# Interface changes in a minibinder against a thioredoxin-like fold protein

## The starting design and its site

The starting design was a 72-residue helical minibinder, set against a largely loop-built surface of a thioredoxin-like fold domain-containing protein from Eubacteriales.

Target sequence: MRKWLCFLLSMISLTACQTIEKPTLHLFYYETCPNCALMETEVYLPAQERYGDRLNYEMHDLDQEDGQQLYASFMGTADKEGQLADVAIQDRQDYYAPLLVLEGYYAIMGYSSYFQEDYLTDIERALNGEDLSPSLQDGRWYFRKDG

Starting binder sequence: VREFSREELRRALKELFGRNPELFEEYQRRDSAEQREILRAHMPELAGASDEQLRRVVVFMRQTFGRKEDLQ

Folding the sequences together gives this model.
Amino acid sequence: MRKWLCFLLSMISLTACQTIEKPTLHLFYYETCPNCALMETEVYLPAQERYGDRLNYEMHDLDQEDGQQLYASFMGTADKEGQLADVAIQDRQDYYAPLLVLEGYYAIMGYSSYFQEDYLTDIERALNGEDLSPSLQDGRWYFRKDG
Amino acid sequence: VREFSREELRRALKELFGRNPELFEEYQRRDSAEQREILRAHMPELAGASDEQLRRVVVFMRQTFGRKEDLQ
């Protein structure tokens, strides 16, 4: 009983650590997007190798209504520089891709291969509560509170 | 600066950086604020643009030209 309780307390500690929600990394794309395949290859897939089971991973096609609705829900709550961004997405032409979302932390619009490592490392920085790359600031939106 | 459609902007940026690959490499090395100033300095149409307008162009560059080969 006591040895089992010590093991259960250890499991409870791991469960308490796991009460922190495991974030989902989302990539929003459309088929004809020049940079979406590039960001998938250079960030989204390498992030799966680097972060493994620390994240969930989803891709969303902006040519599909459910992808559009999820995009709008994230961008309707995003905040930049301490103010919520009011993004009205009314049709497909208002969708801007690629969009990479670390759910609960930030969204980032667009991709440049020169900053590949910043895209990857900013995921861990966000999980650790650290400042994110200034190189990417112009395309970045925060959720809830701040960066 | 409101005079650009997205296609006009894509074409203008493709011409600027396609004709000046060393400038594109310099642009890629810079942070967002410096990227805005490179755009201001090298596109007369953006010379009077606000920082917010230039931020949109920086983001547009990342939507359209993720690497040198995308200057197609």

All structures were generated by a model and all effects on binding were predicted by scoring them; nothing was measured.

Helix 4 of the binder lay across the target, with V59 and Q63 against target M109. Binder R62 nestled among target G110, Y111 and L136 and made backbone hydrogen bonds to N35 and Y111. In the following loop, binder G66 hydrogen-bonded to target N35 and S113, and R67 rested on target L38. Binder R36 and R55 formed salt bridges with target D138, while Q28 and R29, in helix 2, leaned on target Y114.

Each mutant was built from, and compared with, the best design up to that point, called the reference. Changes always refer to binder residues.

## The D138 site, helix 4 and the adjoining loop

R36->D + R55->V replaced the arginines that reached target D138 from helices 3 and 4. Predicted binding was greatly reduced, and the mutant could not be placed reliably on the target. Removing positive charge and setting a carboxylate near D138 probably turned attraction into repulsion, although the two changes could not be weighed separately.

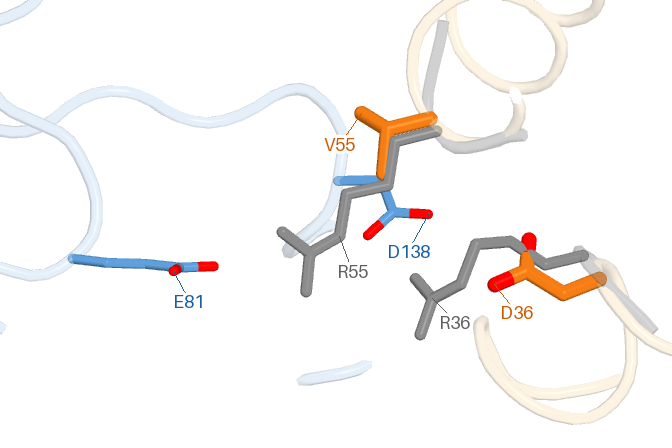
R36->D + R55->V is overlaid on the reference pose near target E81 and D138, with old side chains in gray, new ones in orange and target residues in blue. Dashes in these pictures mark polar contacts in a single prediction; the text follows the consensus of the predictions, so the two can differ.

F65->L + R67->L altered the loop after helix 4, where F65 grazed target N35 and R67 lay against target L38. This mutant was predicted to bind far more weakly. No dependable pose emerged, so contacts could not explain the loss. Leucine may have lacked the reach or shape needed at either position.

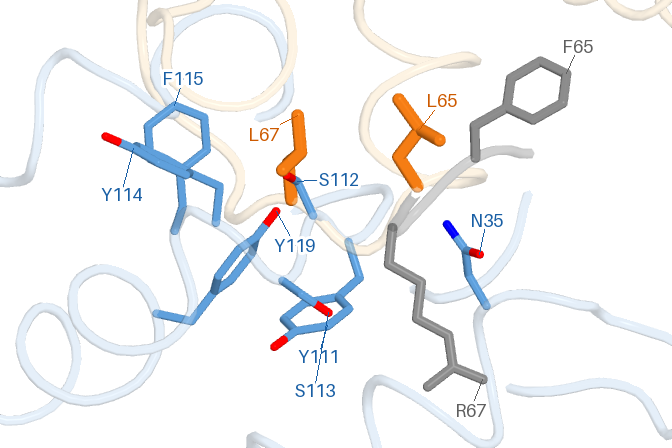
F65->L + R67->L is superimposed on the reference pose beside target N35, Y111 to F115, and Y119.

In M61->Q + R67->V, the methionine had no persistent target partner, whereas the arginine touched target L38. The pair came out behind in the prediction. Q61 also made no lasting contact, and V67 only brushed target L38 and S113. Binder R55 traded its salt bridge with target D138 for a hydrogen bond to that residue's backbone, and R62 lost its packing against target Y111. Valine may have been too short, but a contribution from Q61 could not be excluded.

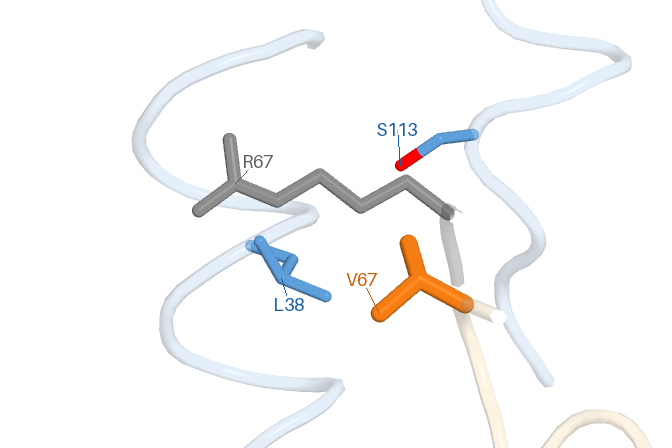
R67->V is shown with target L38 and S113.

R67->Y changed only the residue resting on target L38. It was predicted to impair binding severely and left the binder's placement uncertain. Since tyrosine is also large, the result suggested that arginine offered something beyond bulk, perhaps its flexibility or charge.

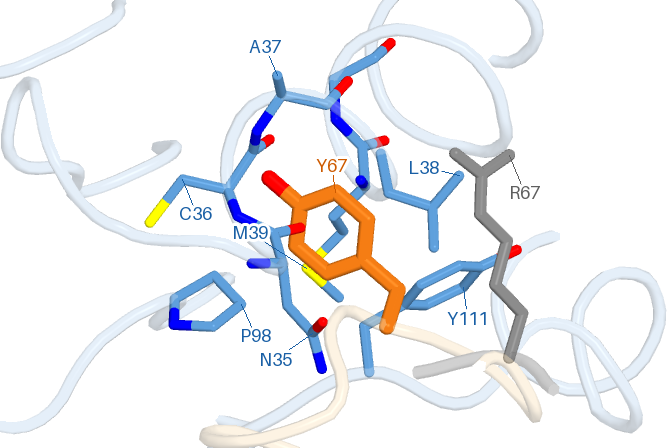
R67->Y is laid onto the reference pose near target N35 to E40, P98 and Y111.

R55->L put a hydrophobic side chain in place of an arginine that both lay against target D138 and paired with its charge. The mutant fell far behind in the prediction, with no well-defined binding mode. Leucine offers a carboxylate neither charge nor side-chain hydrogen bonds, and binder R36 apparently could not compensate.

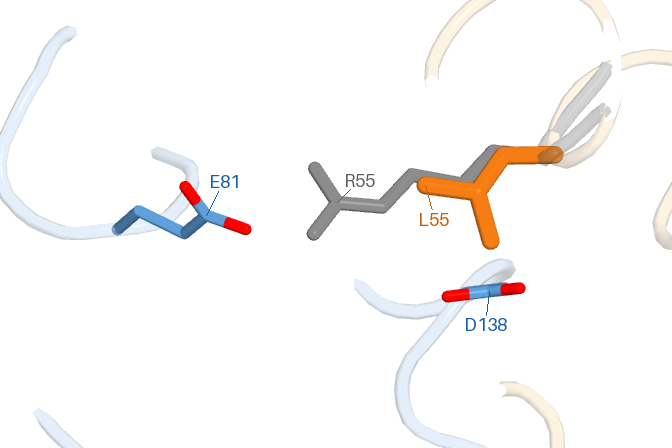
R55->L is overlaid on the reference pose with target E81 and D138.

V59->I + R62->A enlarged the valine on target M109 and truncated the arginine lodged among target G110, Y111 and L136. Predicted binding was sharply reduced, and the model settled on no trustworthy arrangement. Loss of the extensively engaged arginine side chain seemed the likelier cause, though neither change was examined alone.

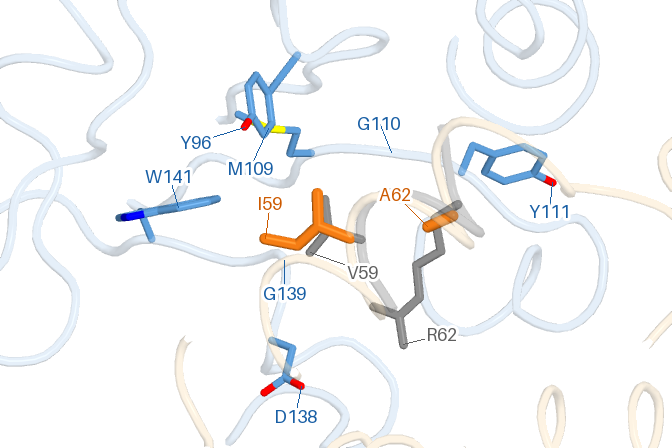
V59->I + R62->A is shown among target Y96, M109, G110, Y111 and D138.

F65->R exchanged the aromatic ring that skimmed target N35 for a flexible, charged side chain. The mutant was predicted to bind more weakly. The binder shifted, leaving R65 in faint contact with target Y30 and Y96. Binder G66 lost its hydrogen bonds to target N35 and S113, and R67 left target L38. Phenylalanine may therefore have helped to position the loop despite making little contact itself.

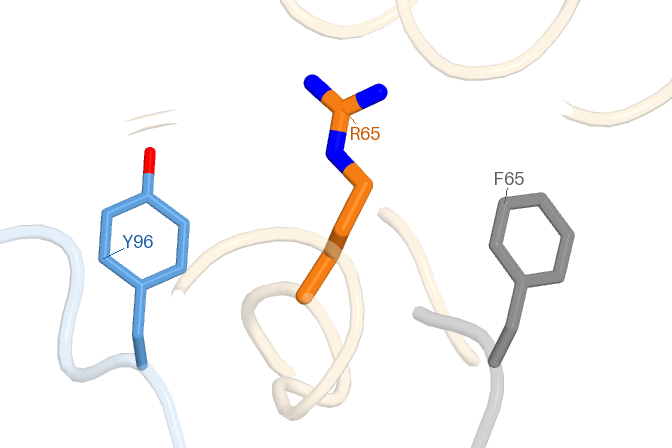
F65->R is shown near target Y96, with the reference binder laid onto the mutant's pose.

R55->N substituted a short, neutral amide for the helix 4 arginine paired with target D138. The change was predicted to impair binding greatly, and no reliable complex was obtained. As neither leucine nor asparagine could stand in, the position probably depended on arginine's length, its charge or both.

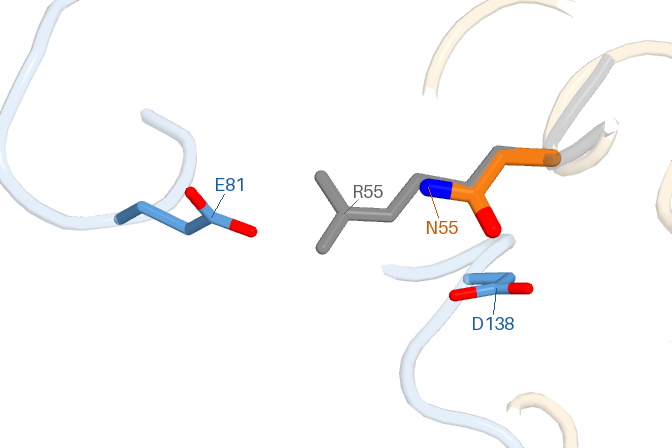
R55->N is superimposed on the reference pose beside target E81 and D138.

R36->Q neutralized the helix 3 partner of target D138 while keeping a fairly long polar side chain. It came out far behind in the prediction and gave no credible pose. Hydrogen-bonding capacity alone appeared to be a poor substitute for the salt bridge. The starting design remained the reference.

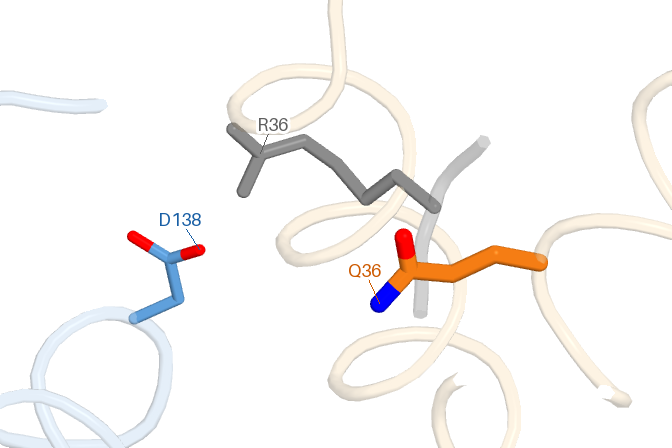
R36->Q is shown with target D138.

## The Y114 edge and the M109 patch

R29->K kept the positive charge of a helix 2 residue that leaned on target Y114. Predicted binding was improved, and this mutant became the reference. Lysine lay against the same ring, so the contacts did not account for the gain.

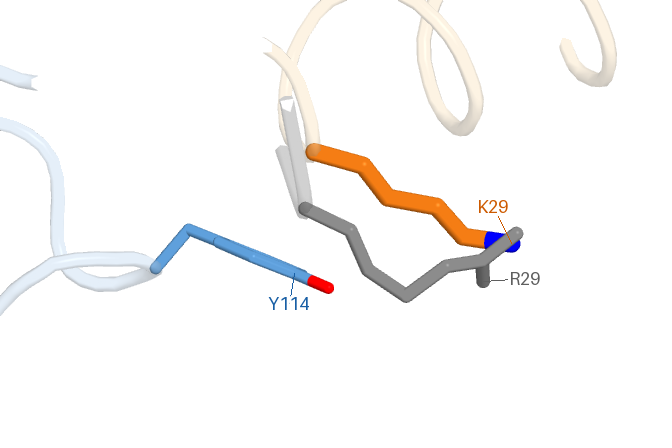
R29->K is shown beside target Y114.

R56->S + Q63->M changed two helix 4 residues: R56 lightly touched target Q83 and D86, and Q63 sat against target M109. The mutant was predicted to bind more tightly, and both changes were carried forward with K29. S56 made only glancing contact with D86, while M63 reached target Y96 as well as M109. A flexible, nonpolar methionine plausibly suited these aromatic and sulfur-containing neighbors better than an amide did, although shortening residue 56 may also have contributed.

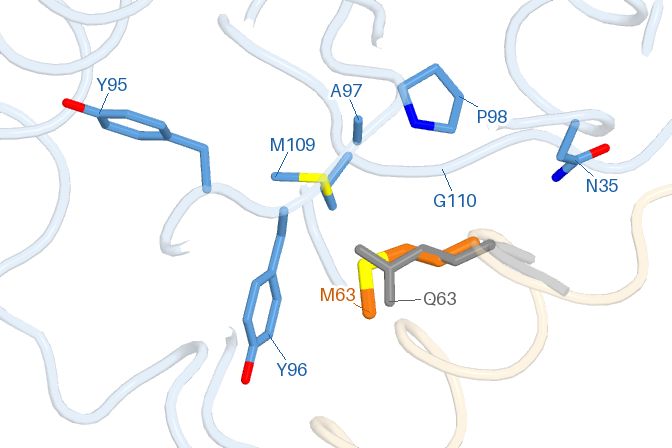
Q63->M is shown among target N35, Y95, Y96, P98 and M109.

## Helices 3 and 4 and their flanking contacts

E52->D + S56->P shortened a glutamate with no regular target contact and replaced the serine grazing target D86. Predicted binding was reduced. D52 remained disengaged, and P56 brushed target L84 and A85. New interactions appeared elsewhere: binder R6 formed a salt bridge with target D94, and binder S32 and R62 hydrogen-bonded to the target backbone at Q137 and M109, respectively. These gains did not explain the outcome. Proline, which lacks a backbone NH, may have strained helix 4, but its effect was not isolated.

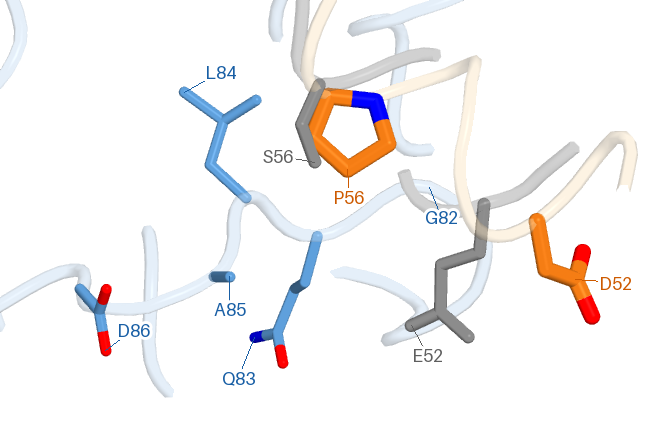
E52->D + S56->P is shown alongside target G82 to D86.

R36->N placed a short amide where arginine had bridged to target D138. The mutant was predicted to bind much more weakly. N36 made no sustained contact, binder S32 and V58 no longer rested against D138, and S32 also lost a hydrogen bond to its backbone. Together with the glutamine result, this suggested that the long, charged side chain held neighboring binder residues against the target loop.

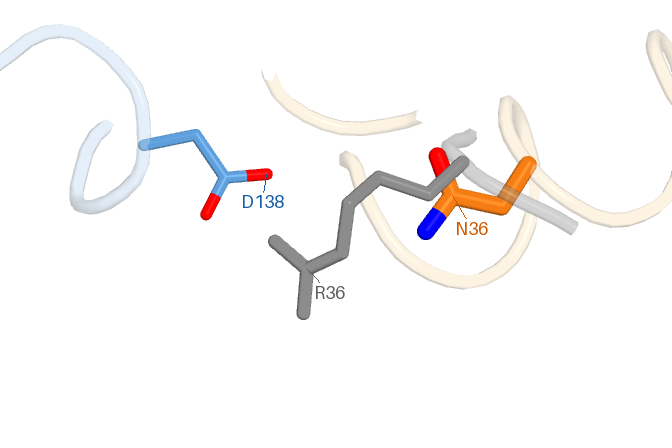
R36->N is shown near target D138.

R30->Y introduced an aromatic ring into the loop after helix 2, where arginine had been in marginal contact with target F115. It came out ahead in the prediction and joined K29, S56 and M63 in the reference. Y30 also only skimmed F115, but the contacts around target Y114 were rearranged. Binder F24 and E25 now lay against that ring and E25 hydrogen-bonded to it, while K29 lost its contact. The benefit was probably indirect, arising from a different seating of helix 2.

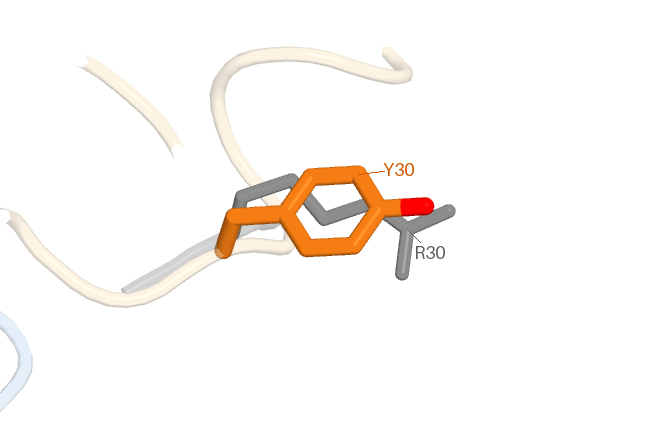
R30->Y is shown with no target residue close enough to be drawn.

R6->G + V59->Y removed a helix 1 side chain that touched target D91 and formed a salt bridge with D94, and enlarged the valine between target M109 and D138. The combination was predicted to impair binding severely, and its pose could not be established. Glycine may have cost both the charge pairing and some helix stability, or tyrosine may have crowded a snug site; the mutant did not distinguish these possibilities.

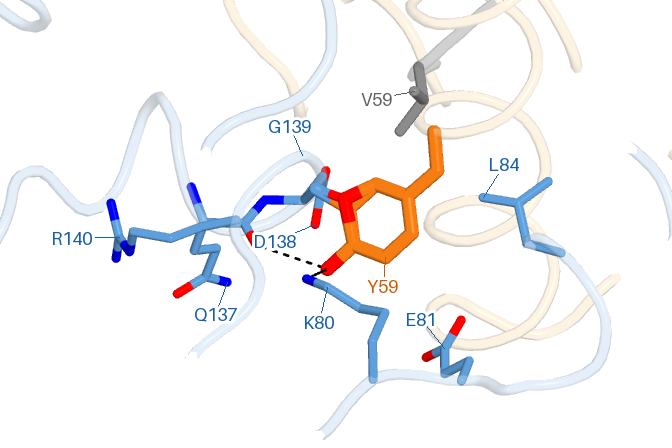
V59->Y is shown with target K80, E81, L84 and Q137 to R140.

## The binder's terminal loops

R67->W placed an indole at the position resting on target L38. Predicted binding was greatly reduced. W67 spread over target P34, N35 and L38, yet binder F24 and E25 lost their contacts with target Y114, including the hydrogen bond. Accommodating the rigid ring may have disturbed helix 2, so that broader local packing came at a greater cost elsewhere.

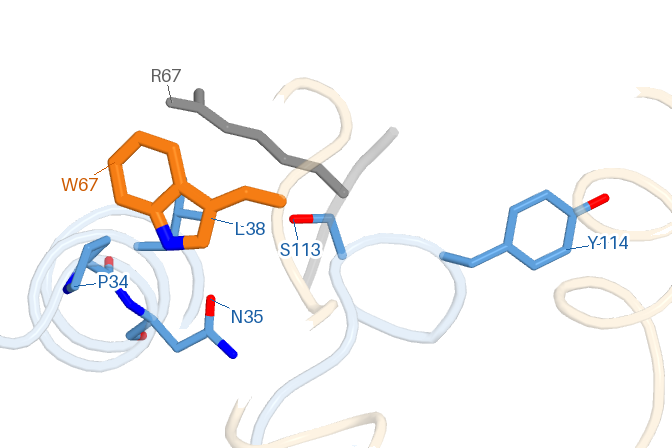
R67->W is shown among target P34, N35, L38, S113 and Y114.

E3->S removed a negative charge near the N terminus, at a position with no consistent target partner. Predicted binding was essentially unchanged, and the change was not retained. S3 met target Q90 and binder E52 met target A85, while binder S56 lost a contact with target V87. These peripheral differences may have offset one another or simply mattered little.

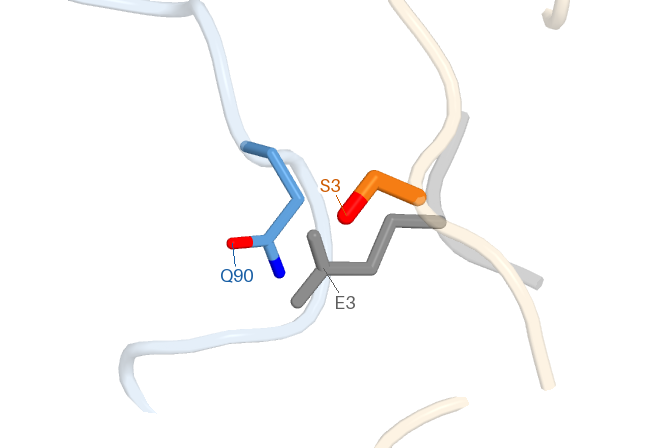
E3->S is shown beside target Q90.

## The interface as a whole

The best design carried R29->K + R30->Y + R56->S + Q63->M. It was predicted to bind far more tightly than the starting design, with a well-defined modelled interface.

Final binder sequence: VREFSREELRRALKELFGRNPELFEEYQKYDSAEQREILRAHMPELAGASDEQLRSVVVFMRMTFGRKEDLQ

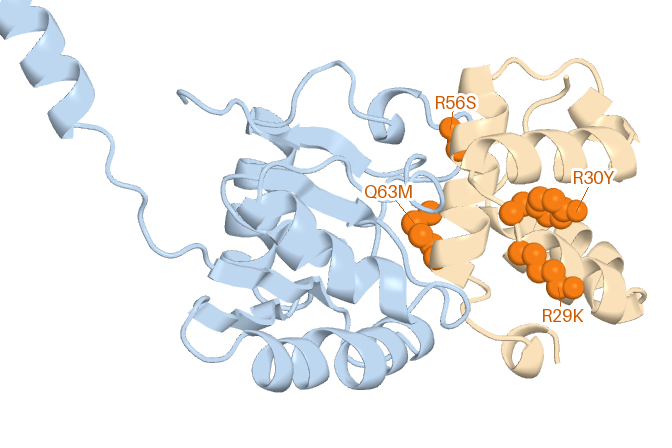
The whole final complex is shown with the target in pale blue, the binder in pale orange and the side chains that differ from the start as orange spheres.

The predictions favored long, positively charged side chains around target D138. Every replacement tried at binder R36 or R55 greatly reduced predicted binding, even though R55 lay against D138 without a salt bridge in the final model. Binder S32, V58 and V59 completed this site, and R62 tied it to the neighboring surface through hydrogen bonds to target N35, Y111, Y119 and the D138 backbone. The case for keeping R62, a compact V59 and the salt bridge from R6 to target D94 rested on their contacts and on paired changes only.

Around this core, the predictions favored methionine at binder position 63, against target Y96 and M109, in combination with serine at 56. They also favored lysine at 29 and tyrosine at 30, with binder F24, E25 and Q28 gathered on target Y114. In the loop after helix 4, they preferred F65 and R67 on either side of the backbone hydrogen bonds made by G66.

By the same predictions, the changes to avoid were shorter, neutral or acidic residues facing target D138, aromatic rings at binder position 67 and arginine at 65. Aliphatic residues at 67 and proline within helix 4 were also disfavored, though less certainly, because each appeared only alongside another change.